# Reading a Nanobody Interface, One Mutation at a Time

How does a small antibody domain hold on to a bacterial enzyme, and which side chains does the grip depend on? The target is a peptidyl-prolyl cis-trans isomerase from Vibrio, an enzyme that helps proteins fold by flipping the peptide bonds before prolines. The binder is a nanobody. All the structures and binding outcomes described here are computed by models; none has been measured.

Target sequence: MKVHYHGELLDGTVFDSSVERGEPISFGLNQVIKGWQEGVQLMVVGEKTRFYIPSNLGYGKNGTGPIPPSAVLIFDVELLAIE

Starting nanobody: EVQLVESGGGLVQPGGSLRLSCAASGRTSSILVMAWFRQAPGQEREFVAGIRWSDGSTLYADSVRGRFTNSRDNSKNTLYLQMNSLRAEDTAVYYCAALSHMIITDYTPANFYNYWGQGTLVTVSS

Here is the predicted structure of the unmutated complex.
């Protein structure tokens, strides 16, 4: 699957964005965080969807890098292609 | 916006050791994983070892487990690969790579890494 995405914390902090980098990412569903596996598989090409991902489906109580512990993640995802 | 510079490659006899270094600069706060890949002539790039930057947890390819040690120095943003008990099949160009896509959980495919060093040649030959 090939997507553009924009990821924010609940307070509006952007932690990652393929849109800001200008390059989409291609992946298999088993290669991404659990919340994406559940959500992105339901999308159709051309769809733009906002996901609210609880921490147990994201980075958990430990977080990683710019993502604090127990963070809820907001992703805006656009499905560009199924590869 | 992240630059990676490898060093430490060279010629070594079988059974010998080398230590590779990779200095990271630029927007290093966005790095999720740093890793070493290698490529022998006519082969695809092969995952060697990775380290998650936030907690230092490591993953090794089976072919190097027990012989290679991946480590880091956060104060210098530097990744190290200590290679021991080297064999002829370890001969390759070794690349440092960084992954900044926060949604990725499988760190072994090379195509997920968005920053790459120039490579450093390791030759294991008698």
């Amino acid at each position: 699957m090939k997507v553009h995405y924009h990821g924010e914390l609940l307070d509006g902090t952007v932690f990652d964005s393929s849109v800001e980098r200008g390059e989409p990412i291609s992946f298999g569903l088993n290669q991404v965080i659990k919340g994406w596996q559940e959500g992105v598989q339901l999308m159709v090409v051309g769809e733009k969807t906002r996901f609210y991902i609880p921490s147990n489906l994201g980075y958990g109580k430990n977080g990683t890098g710019p993502i604090p512990p127990s963070a809820v993640l907001i992703f805006d995802v656009e499905l560009l292609a199924i590869e | 916006e992240v630059q990676l510079v490898e060093s430490g490659g060279g010629l070594v006899q079988p059974g010998g050791s080398l230590r590779l270094s990779c200095a990271a600069s630029g927007r290093t706060s966005s790095i999720l994983v740093m890793a070493w890949f290698r490529q022998a002539p006519g082969q695809e790039r092969e995952f060697v070892a990775g380290i998650r930057w936030s907690d230092g947890s490591t993953l090794y390819a089976d072919s190097v487990r027990g012989r290679f040690t991946n480590s880091r120095d956060n104060s210098k943003n530097t990744l190290y690969l200590q290679m021991n008990s080297l064999r002829a099949e370890d001969t390759a160009v070794y690349y440092c790579a960084a992954l900044s896509h926060m949604i990725i959980t499988d760190y072994t495919p090379a195509n997920f890494y968005n920053y790459w060093g120039q490579g450093t040649l390791v030759t294991v030959s008698s």

Residues are numbered sequentially along each chain, so nanobody numbers may differ from standard antibody schemes. A mutation is written as old residue, position, new residue, and always belongs to the binder.

How does the starting design sit? Mostly on its third loop, CDR3. There, I103 lies against the target's V32, I33, W36 and F75, and M102 against its F15, D16, T64, P66 and I67. H101 hydrogen-bonds to the target's R21, while T105 and D106 engage its Q31. F112 rests on the target's F27 and Q31. From CDR1, L32 touches the target's T64. Each trial below is compared with the parent sequence, meaning the best design so far.

## 1. Trial 1: S100L

What happens when S100, near the start of CDR3, becomes leucine? The serine only grazes the target's D16 and R21.

Result: S100L is predicted to bind more tightly, and it becomes the new parent sequence. L100 grazes the same two target residues, and I103 loses a backbone hydrogen bond to the target's Y59. The contacts don't explain the gain.

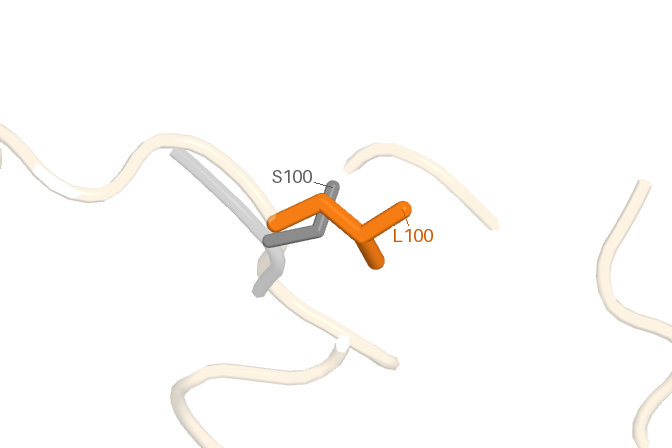
Close-up of S100L, with the old side chain in gray and the new one in orange; no target residue, which would be blue, is close enough to be drawn. Throughout, dashed lines are the polar contacts of just the one model drawn; the text goes by what most predictions agree on, which may be fewer bonds.

## 2. Trial 2: L32N

Can a polar side chain replace the oily L32 in CDR1, which rests on the target's T64?

Result: Predicted affinity is about unchanged, and the parent sequence stays as it was. N32 makes no lasting contact with the target. Perhaps the leucine's single contact was worth little.

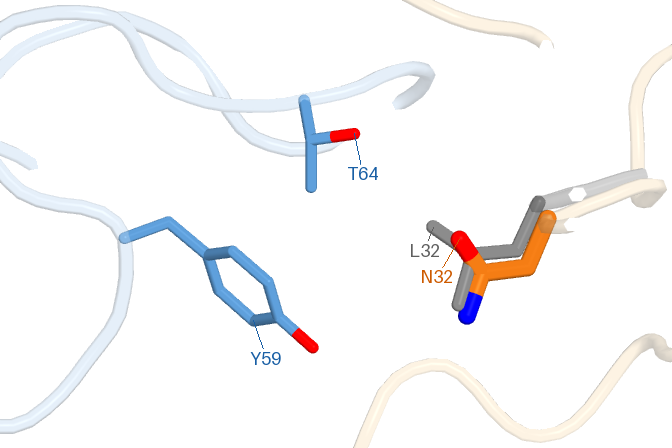
Close-up of L32N beside the target's Y59 and T64.

## 3. Trial 3: L32N + I103M + T105W

What if L32N returns along with two CDR3 mutations, I103M and T105W? In the parent sequence, I103 lies against the target's Y5, V32, W36 and F75 and pairs backbone to backbone with its I33. T105 pairs the same way with the target's Q31, and also touches its V32 and I33.

Result: The triple mutant is predicted to bind more tightly, and is carried forward. N32 now hydrogen-bonds to the target's Y59. M103 gives up F75 but reaches I25, and W105 adds contact with Y59; both keep their backbone pairing. D106 loses a hydrogen bond to Q31. The larger, aromatic W105 probably covers more of the oily surface, but the trial cannot divide the credit among the three.

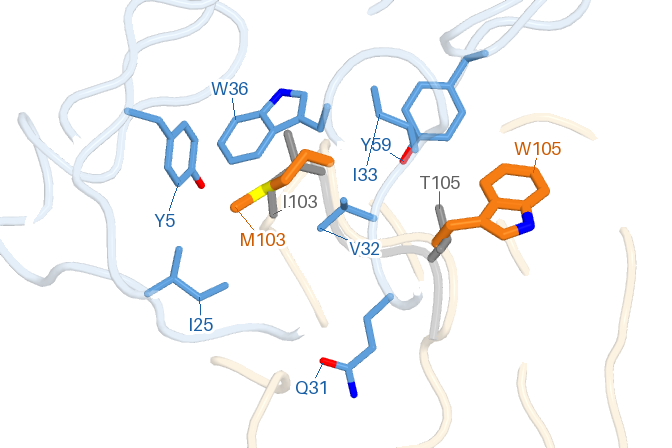
Close-up of I103M and T105W with the target's Y5, I25, Q31, V32, I33, W36 and Y59.

## 4. Trial 4: S30H + L100T

Do two residues at the margin matter? S30, in CDR1, grazes the target's P66, and L100, in CDR3, grazes its D16. They become histidine and threonine.

Result: There is no real change in predicted affinity, so the parent sequence stands. H30 settles against P66, while T100 still only brushes D16. The added proline contact seems to bring little, or to be offset by the other change.

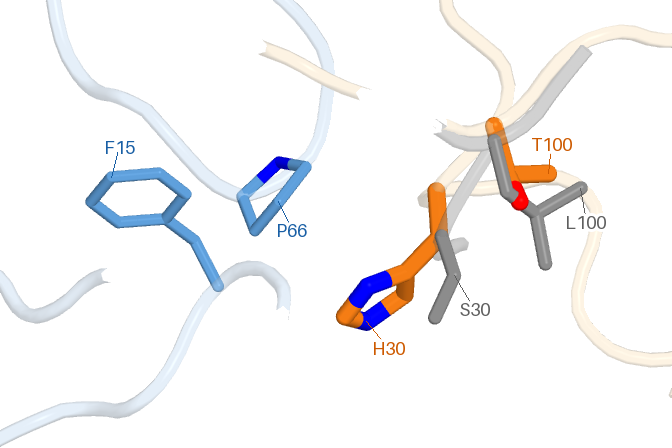
Close-up of S30H and L100T with the target's F15 and P66.

## 5. Trial 5: D55Q + N111K

What follows from altering charge at two places? D55, in CDR2, skims the target's N62. N111, late in CDR3, has no lasting contact. They become glutamine and lysine.

Result: The pair is predicted to bind much more tightly, and becomes the parent sequence. Q55 hydrogen-bonds to N62 and lies against it, K111 lightly touches the target's S26, and the side chain of S54 gains a hydrogen bond to the backbone of G65. The longer, neutral glutamine may suit the polar N62 better than a short acid, though the two mutations were not separated.

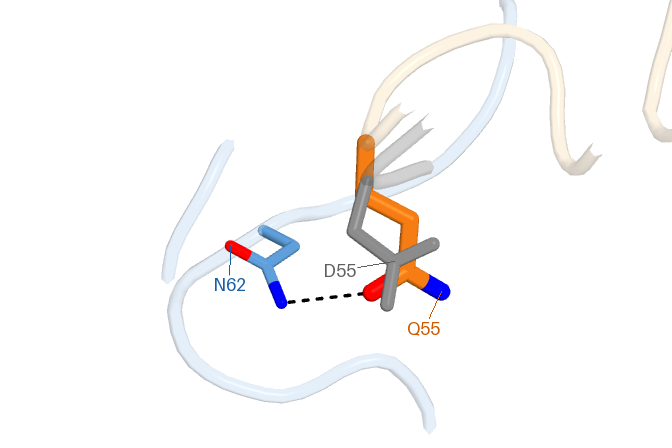
Close-up of D55Q with the target's N62.

## 6. Trial 6: S29G + H101Q + M102F

Can three residues be exchanged together? S29, in CDR1, grazes the target's G65 and P66. H101 hydrogen-bonds to the target's Y5 and R21 and rests on its I25. M102 touches F15, D16, P66 and I67, with backbone hydrogen bonds to D16 and Y59. They become glycine, glutamine and phenylalanine.

Result: Predicted affinity decreases, and the parent sequence is kept. F102 holds the old contacts and adds Y59 and T64, but Q101 keeps only I25. Q55 also leaves N62 for T64, and N32 loses its hydrogen bond to T64. The lost polar contacts probably outweigh the added aromatic surface, though no single mutation can be blamed.

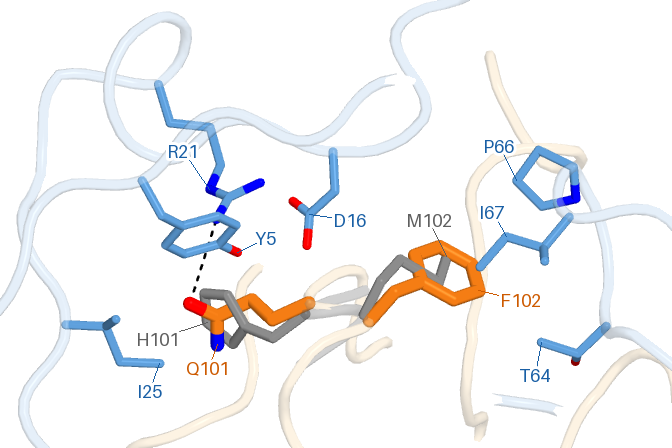
Close-up of M102F and H101Q with the target's Y5, D16, R21, I25, T64, P66 and I67.

## 7. Trial 7: S54E + H101E

Would two acids help near the target's positive R21? S54, in CDR2, touches the target's T64 and hydrogen-bonds to the backbone of G65. H101 holds Y5 and R21 and rests on I25.

Result: The double mutant is predicted to bind far more weakly, and is dropped. The model cannot place it reliably, so its new contacts are unknown. Attraction between an acid and R21 would suggest the opposite outcome, so simple charge does not explain it.

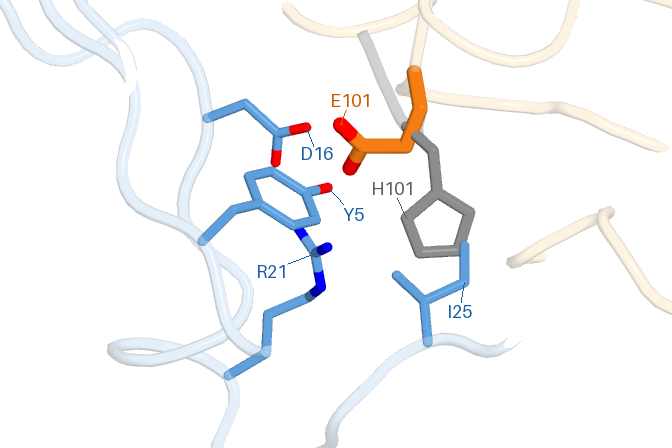
Close-up of H101E laid onto the parent's pose, with the target's Y5, D16, R21 and I25.

## 8. Trial 8: I31L + D106E

How much do two conservative swaps change? I31, in CDR1, grazes the target's G65. D106, in CDR3, pairs backbone to backbone with the target's Q31 and lies against it.

Result: Predicted affinity drops sharply, and the parent sequence remains. No dependable placement emerges. Oiliness and charge are both preserved, so side-chain shape or length is the likelier issue, at one site or both.

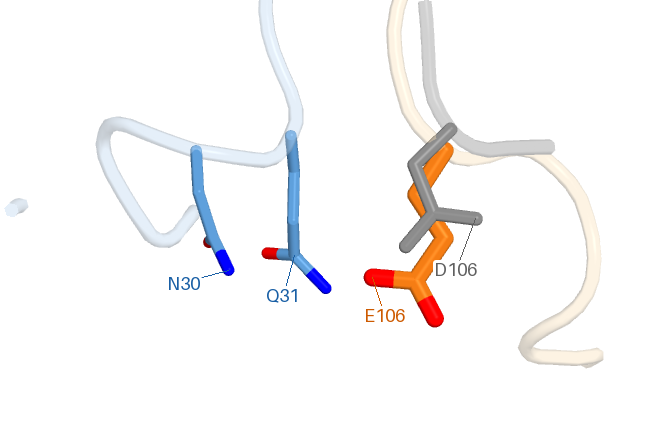
Close-up of D106E laid onto the parent's pose, with the target's N30 and Q31.

## 9. Trial 9: N32Y

Could an aromatic ring serve at position 32 in CDR1? N32 hydrogen-bonds to the target's Y59 and T64, and its backbone also bonds to T64.

Result: N32Y alone is predicted to bind far more weakly, so N32 stays. Y32 lies against Y59 but has lost all those hydrogen bonds. Q55 also loses N62, although S54 now hydrogen-bonds to T64. The bulkier ring probably disturbs its surroundings as well as giving up polar contacts.

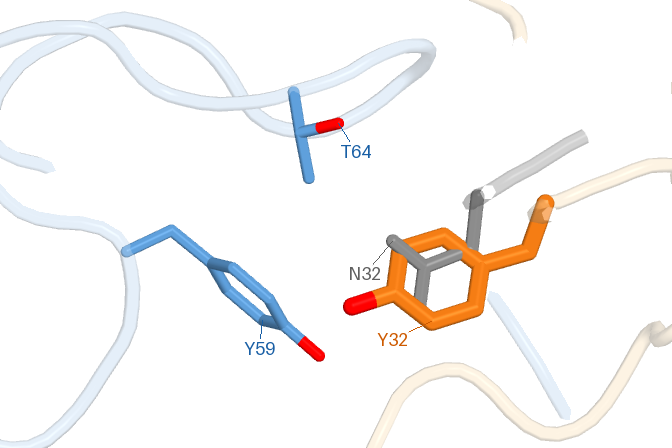
Close-up of N32Y with the target's Y59 and T64.

## 10. Trial 10: H101W + M103W

What do two tryptophans do in CDR3? H101 holds the target's Y5 and R21 and rests on I25. M103 lies against Y5, I25, F27, W36 and F75, and pairs through its backbone with I33.

Result: The pair is predicted to bind much more weakly, and the parent sequence is unchanged. The modelled pose is too uncertain to read. Two such large side chains may simply not fit so close together.

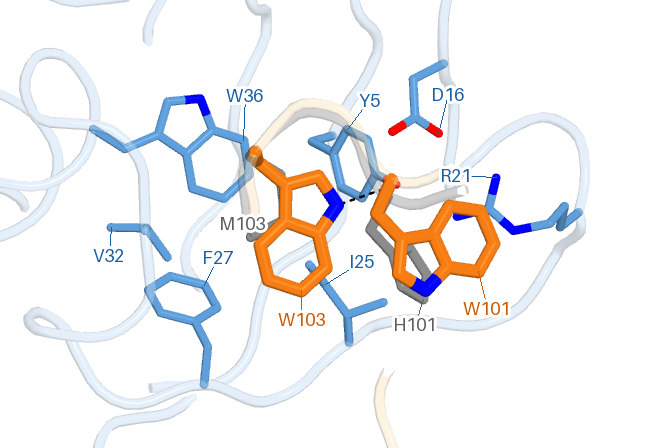
Close-up of M103W and H101W with the target's Y5, D16, R21, I25, F27, V32 and W36.

## 11. Trial 11: L100Y + H101T + I104N

Can this stretch of CDR3 become more polar? L100 grazes the target's D16, H101 holds Y5 and R21, and I104 rests on I25 while its backbone hydrogen-bonds to Y59.

Result: Predicted affinity falls steeply, and none of the three is kept. The model settles on no trustworthy arrangement. A polar asparagine is a poor match for the oily I25, which may contribute.

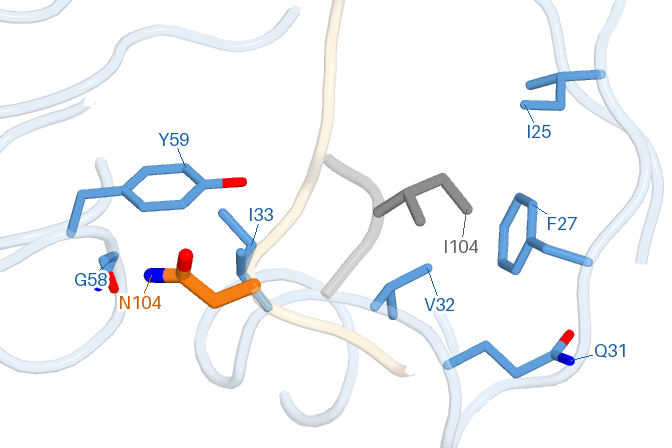
Close-up of I104N laid onto the parent's pose, with the target's I25, F27, Q31, V32, I33, G58 and Y59.

## 12. Trial 12: L100F + M102L

What if two oily residues are exchanged for other oily ones? L100 grazes the target's D16. M102 touches F15, D16, P66 and I67, and its backbone hydrogen-bonds to D16 and Y59.

Result: A much weaker binder is predicted, and the parent sequence stays. Its placement is unresolved. Oiliness is retained at both sites, so size and shape are the more plausible concern.

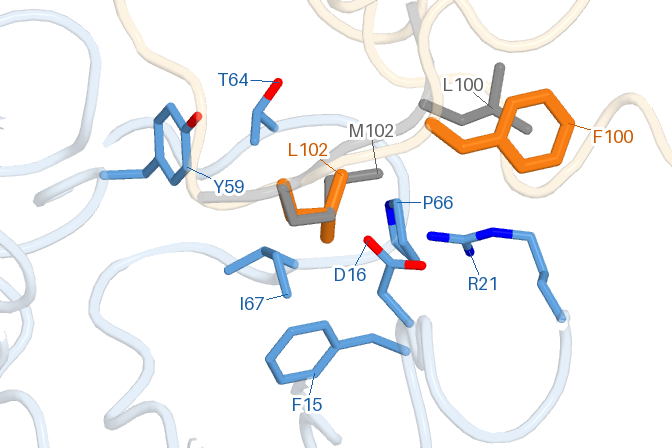
Close-up of M102L and L100F with the target's F15, D16, R21, Y59, T64, P66 and I67.

## 13. Trial 13: Q55D + M103P

What do an acid in CDR2 and a proline in CDR3 do together? Q55 hydrogen-bonds to the target's N62 and lies against it. M103 covers Y5, I25, F27, W36 and F75 and pairs with I33.

Result: Predicted affinity decreases greatly, and both mutations are left behind. D55 has no lasting contact, and S54 loses its hydrogen bond to G65. P103 still pairs with I33 but no longer reaches I25 or F27, as might be expected of a smaller side chain.

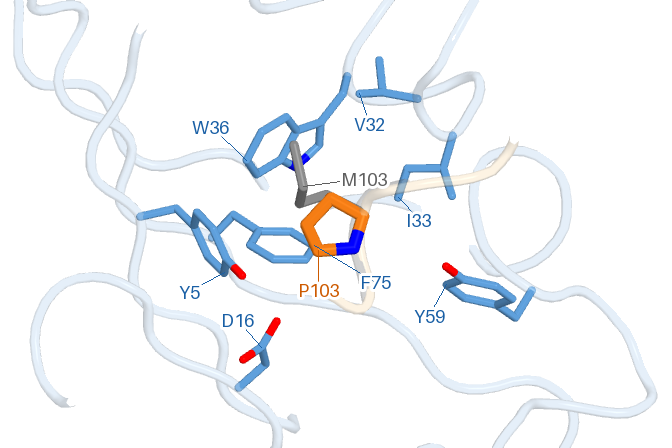
Close-up of M103P with the target's Y5, D16, V32, I33, W36, Y59 and F75.

## 14. Trial 14: I31L + I104V + D106N

Are three near-neighbours in chemistry tolerated? I31 grazes the target's G65, I104 rests on I25 and hydrogen-bonds to Y59 through its backbone, and D106 pairs with Q31 and lies against it.

Result: The trio is predicted to bind more weakly, and the parent sequence holds. L31 grazes T64 and G65, and N106 retains both contacts with Q31. V104 keeps its backbone bond but loses I25, probably because valine is smaller. Whether that accounts for the drop is unclear.

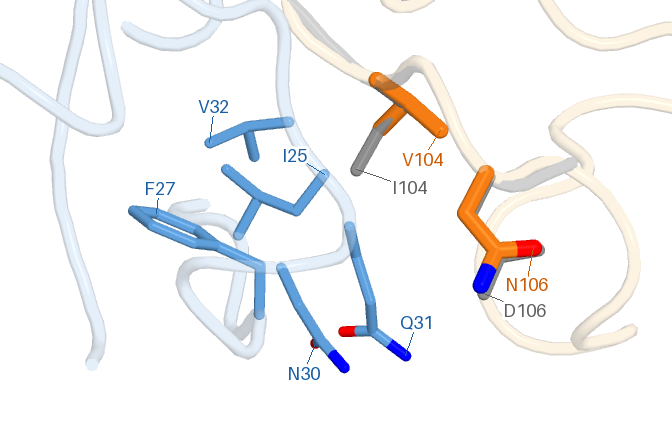
Close-up of I104V and D106N with the target's I25, F27, N30, Q31 and V32.

## 15. Trial 15: D106E

What does D106E do alone? The aspartate, in CDR3, pairs backbone to backbone with the target's Q31 and lies against it.

Result: This one mutation is predicted to weaken binding greatly, so D106 stays. E106 has no lasting contact with the target, and S54 also lets go of T64. Charge is unchanged, so the extra length is the likely problem.

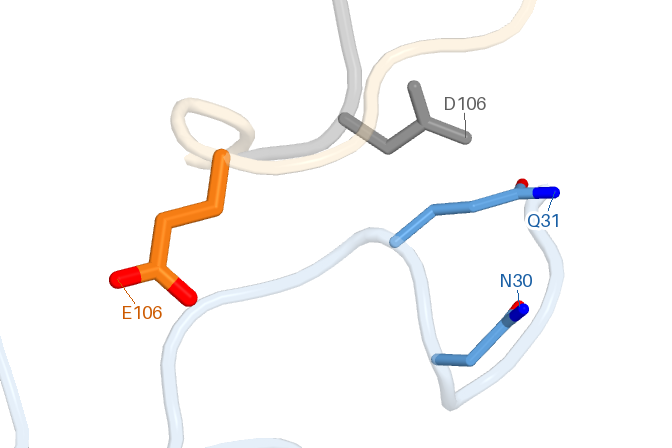
Close-up of D106E with the target's N30 and Q31.

## 16. Trial 16: M102Y + M103I + K111S

Can both methionines and the lysine be replaced? M102 touches the target's F15, D16, P66 and I67, M103 covers Y5, I25, F27, W36 and F75, and K111 skims S26.

Result: Far weaker binding is predicted, and the parent sequence is retained. With no reliable pose, the contacts cannot show which mutation matters most.

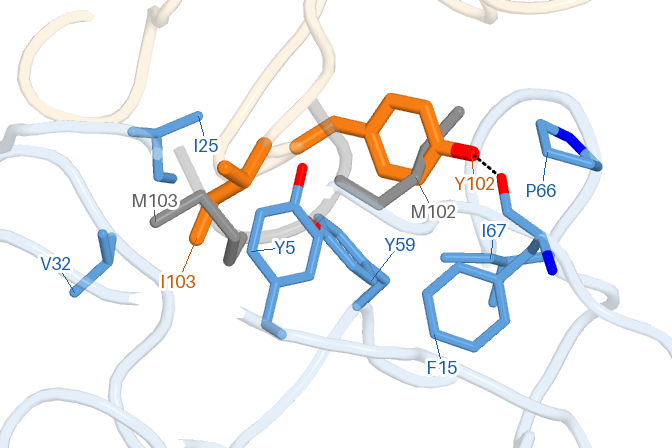
Close-up of M102Y and M103I with the target's Y5, F15, I25, V32, Y59, P66 and I67.

## 17. Trial 17: H101F + F112Y

What if H101 becomes purely aromatic while F112, also in CDR3, gains a hydroxyl? H101 holds the target's Y5 and R21 and rests on I25; F112 lies against F27 and Q31.

Result: The double mutant is predicted to bind far more weakly and goes no further. The model offers no clear pose. A phenylalanine side chain cannot replace the histidine's hydrogen bonds, which may be part of the cause.

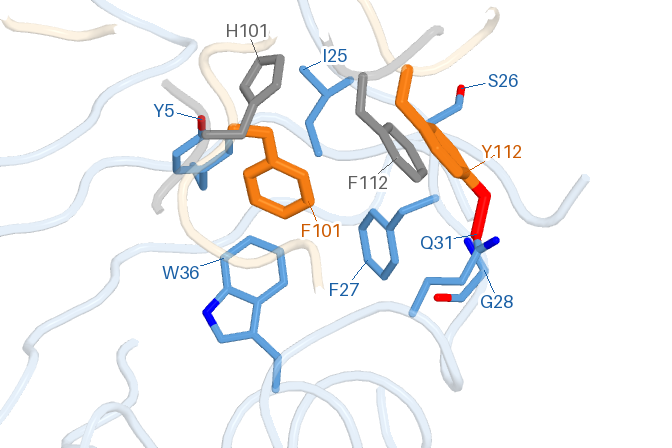
Close-up of H101F and F112Y with the target's Y5, I25, S26, F27, G28, Q31 and W36.

## 18. Trial 18: Q55D + M103I + W105T

What if three positions return to their starting residues? Q55 holds the target's N62, M103 covers Y5, I25, F27, W36 and F75, and W105 touches V32, I33 and Y59 while pairing with Q31.

Result: Predicted affinity drops by a large margin, and the parent sequence stands. D55 loses N62, I103 loses I25 and F27 but gains V32, and T105 loses Y59. N32 and I104 also lose hydrogen bonds to Y59. The smaller side chains at 103 and 105 probably cover less oily surface.

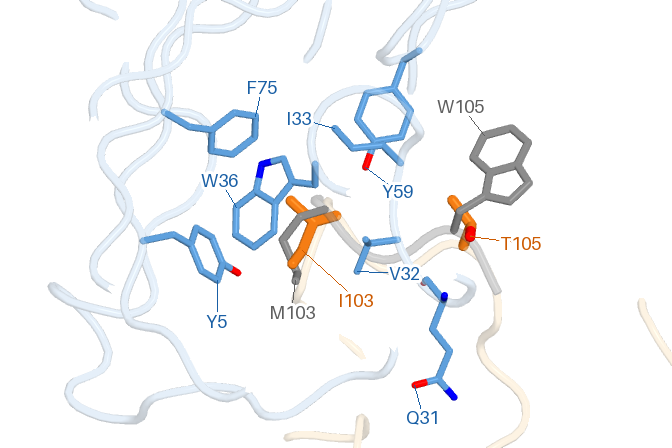
Close-up of M103I and W105T with the target's Y5, Q31, V32, I33, W36, Y59 and F75.

## 19. Trial 19: D106Y

Could a large aromatic residue replace D106, which pairs with the target's Q31 and lies against it?

Result: D106Y alone is predicted to bind much more weakly, and D106 remains. Its pose is not dependable. Tyrosine is much bulkier and carries no charge, and size alone could be enough to upset this spot.

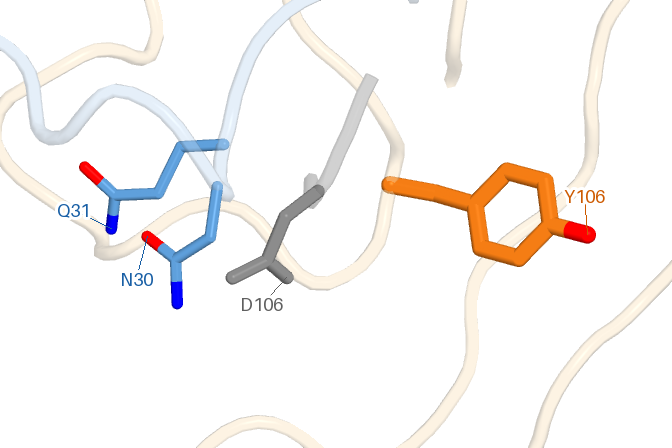
Close-up of D106Y laid onto the parent's pose, with the target's N30 and Q31.

## The best design

The best design overall is the parent sequence set in trial 5. It carries S100L, L32N, I103M, T105W, D55Q and N111K, and is predicted to bind far more tightly than the start.

Final nanobody: EVQLVESGGGLVQPGGSLRLSCAASGRTSSINVMAWFRQAPGQEREFVAGIRWSQGSTLYADSVRGRFTNSRDNSKNTLYLQMNSLRAEDTAVYYCAALLHMMIWDYTPAKFYNYWGQGTLVTVSS

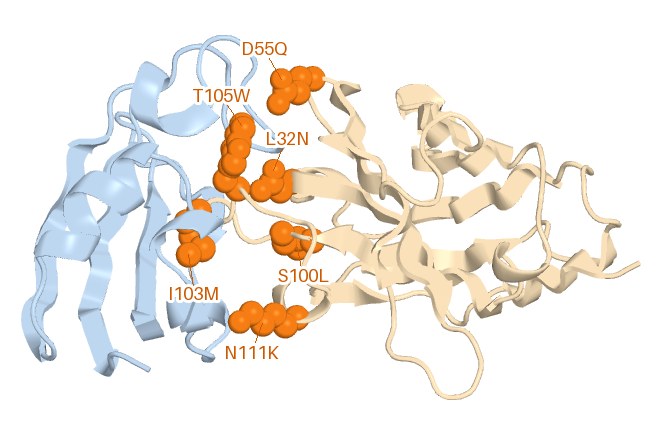
The whole final complex, with the target in pale blue, the binder in pale orange, and the side chains that differ from the start as orange spheres.

## What this target wants from a binder

The predictions favor a CDR3 that lays oily side chains on the target's oily surface while meeting its polar groups at the edges. At 103, methionine reaches Y5, I25, F27, W36 and F75; isoleucine, proline and tryptophan all appear in weaker combinations. At 102, methionine is likewise preferred to phenylalanine, leucine or tyrosine, and at 105 tryptophan appears to suit V32, I33 and Y59 better than threonine. These mutations always came with others, so the preferences are probable rather than proven, even within the model.

The clearest advice concerns single mutations. Position 106 favors a short aspartate beside Q31, since glutamate and tyrosine each cost much predicted affinity alone. Position 32 favors a small polar asparagine near Y59 and T64, and a tyrosine there is best avoided. Leucine at 100 helped by itself, for reasons the contacts don't show.

Histidine at 101, which meets Y5, R21 and I25, is worth keeping: every combination that replaced it fared worse. Glutamine at 55 looks better suited to N62 than aspartate, and isoleucine at 104 fits I25, though neither was tested alone. The broader lesson is that resemblance is no guarantee: at this interface, a change of one carbon in length can matter as much as a change of charge.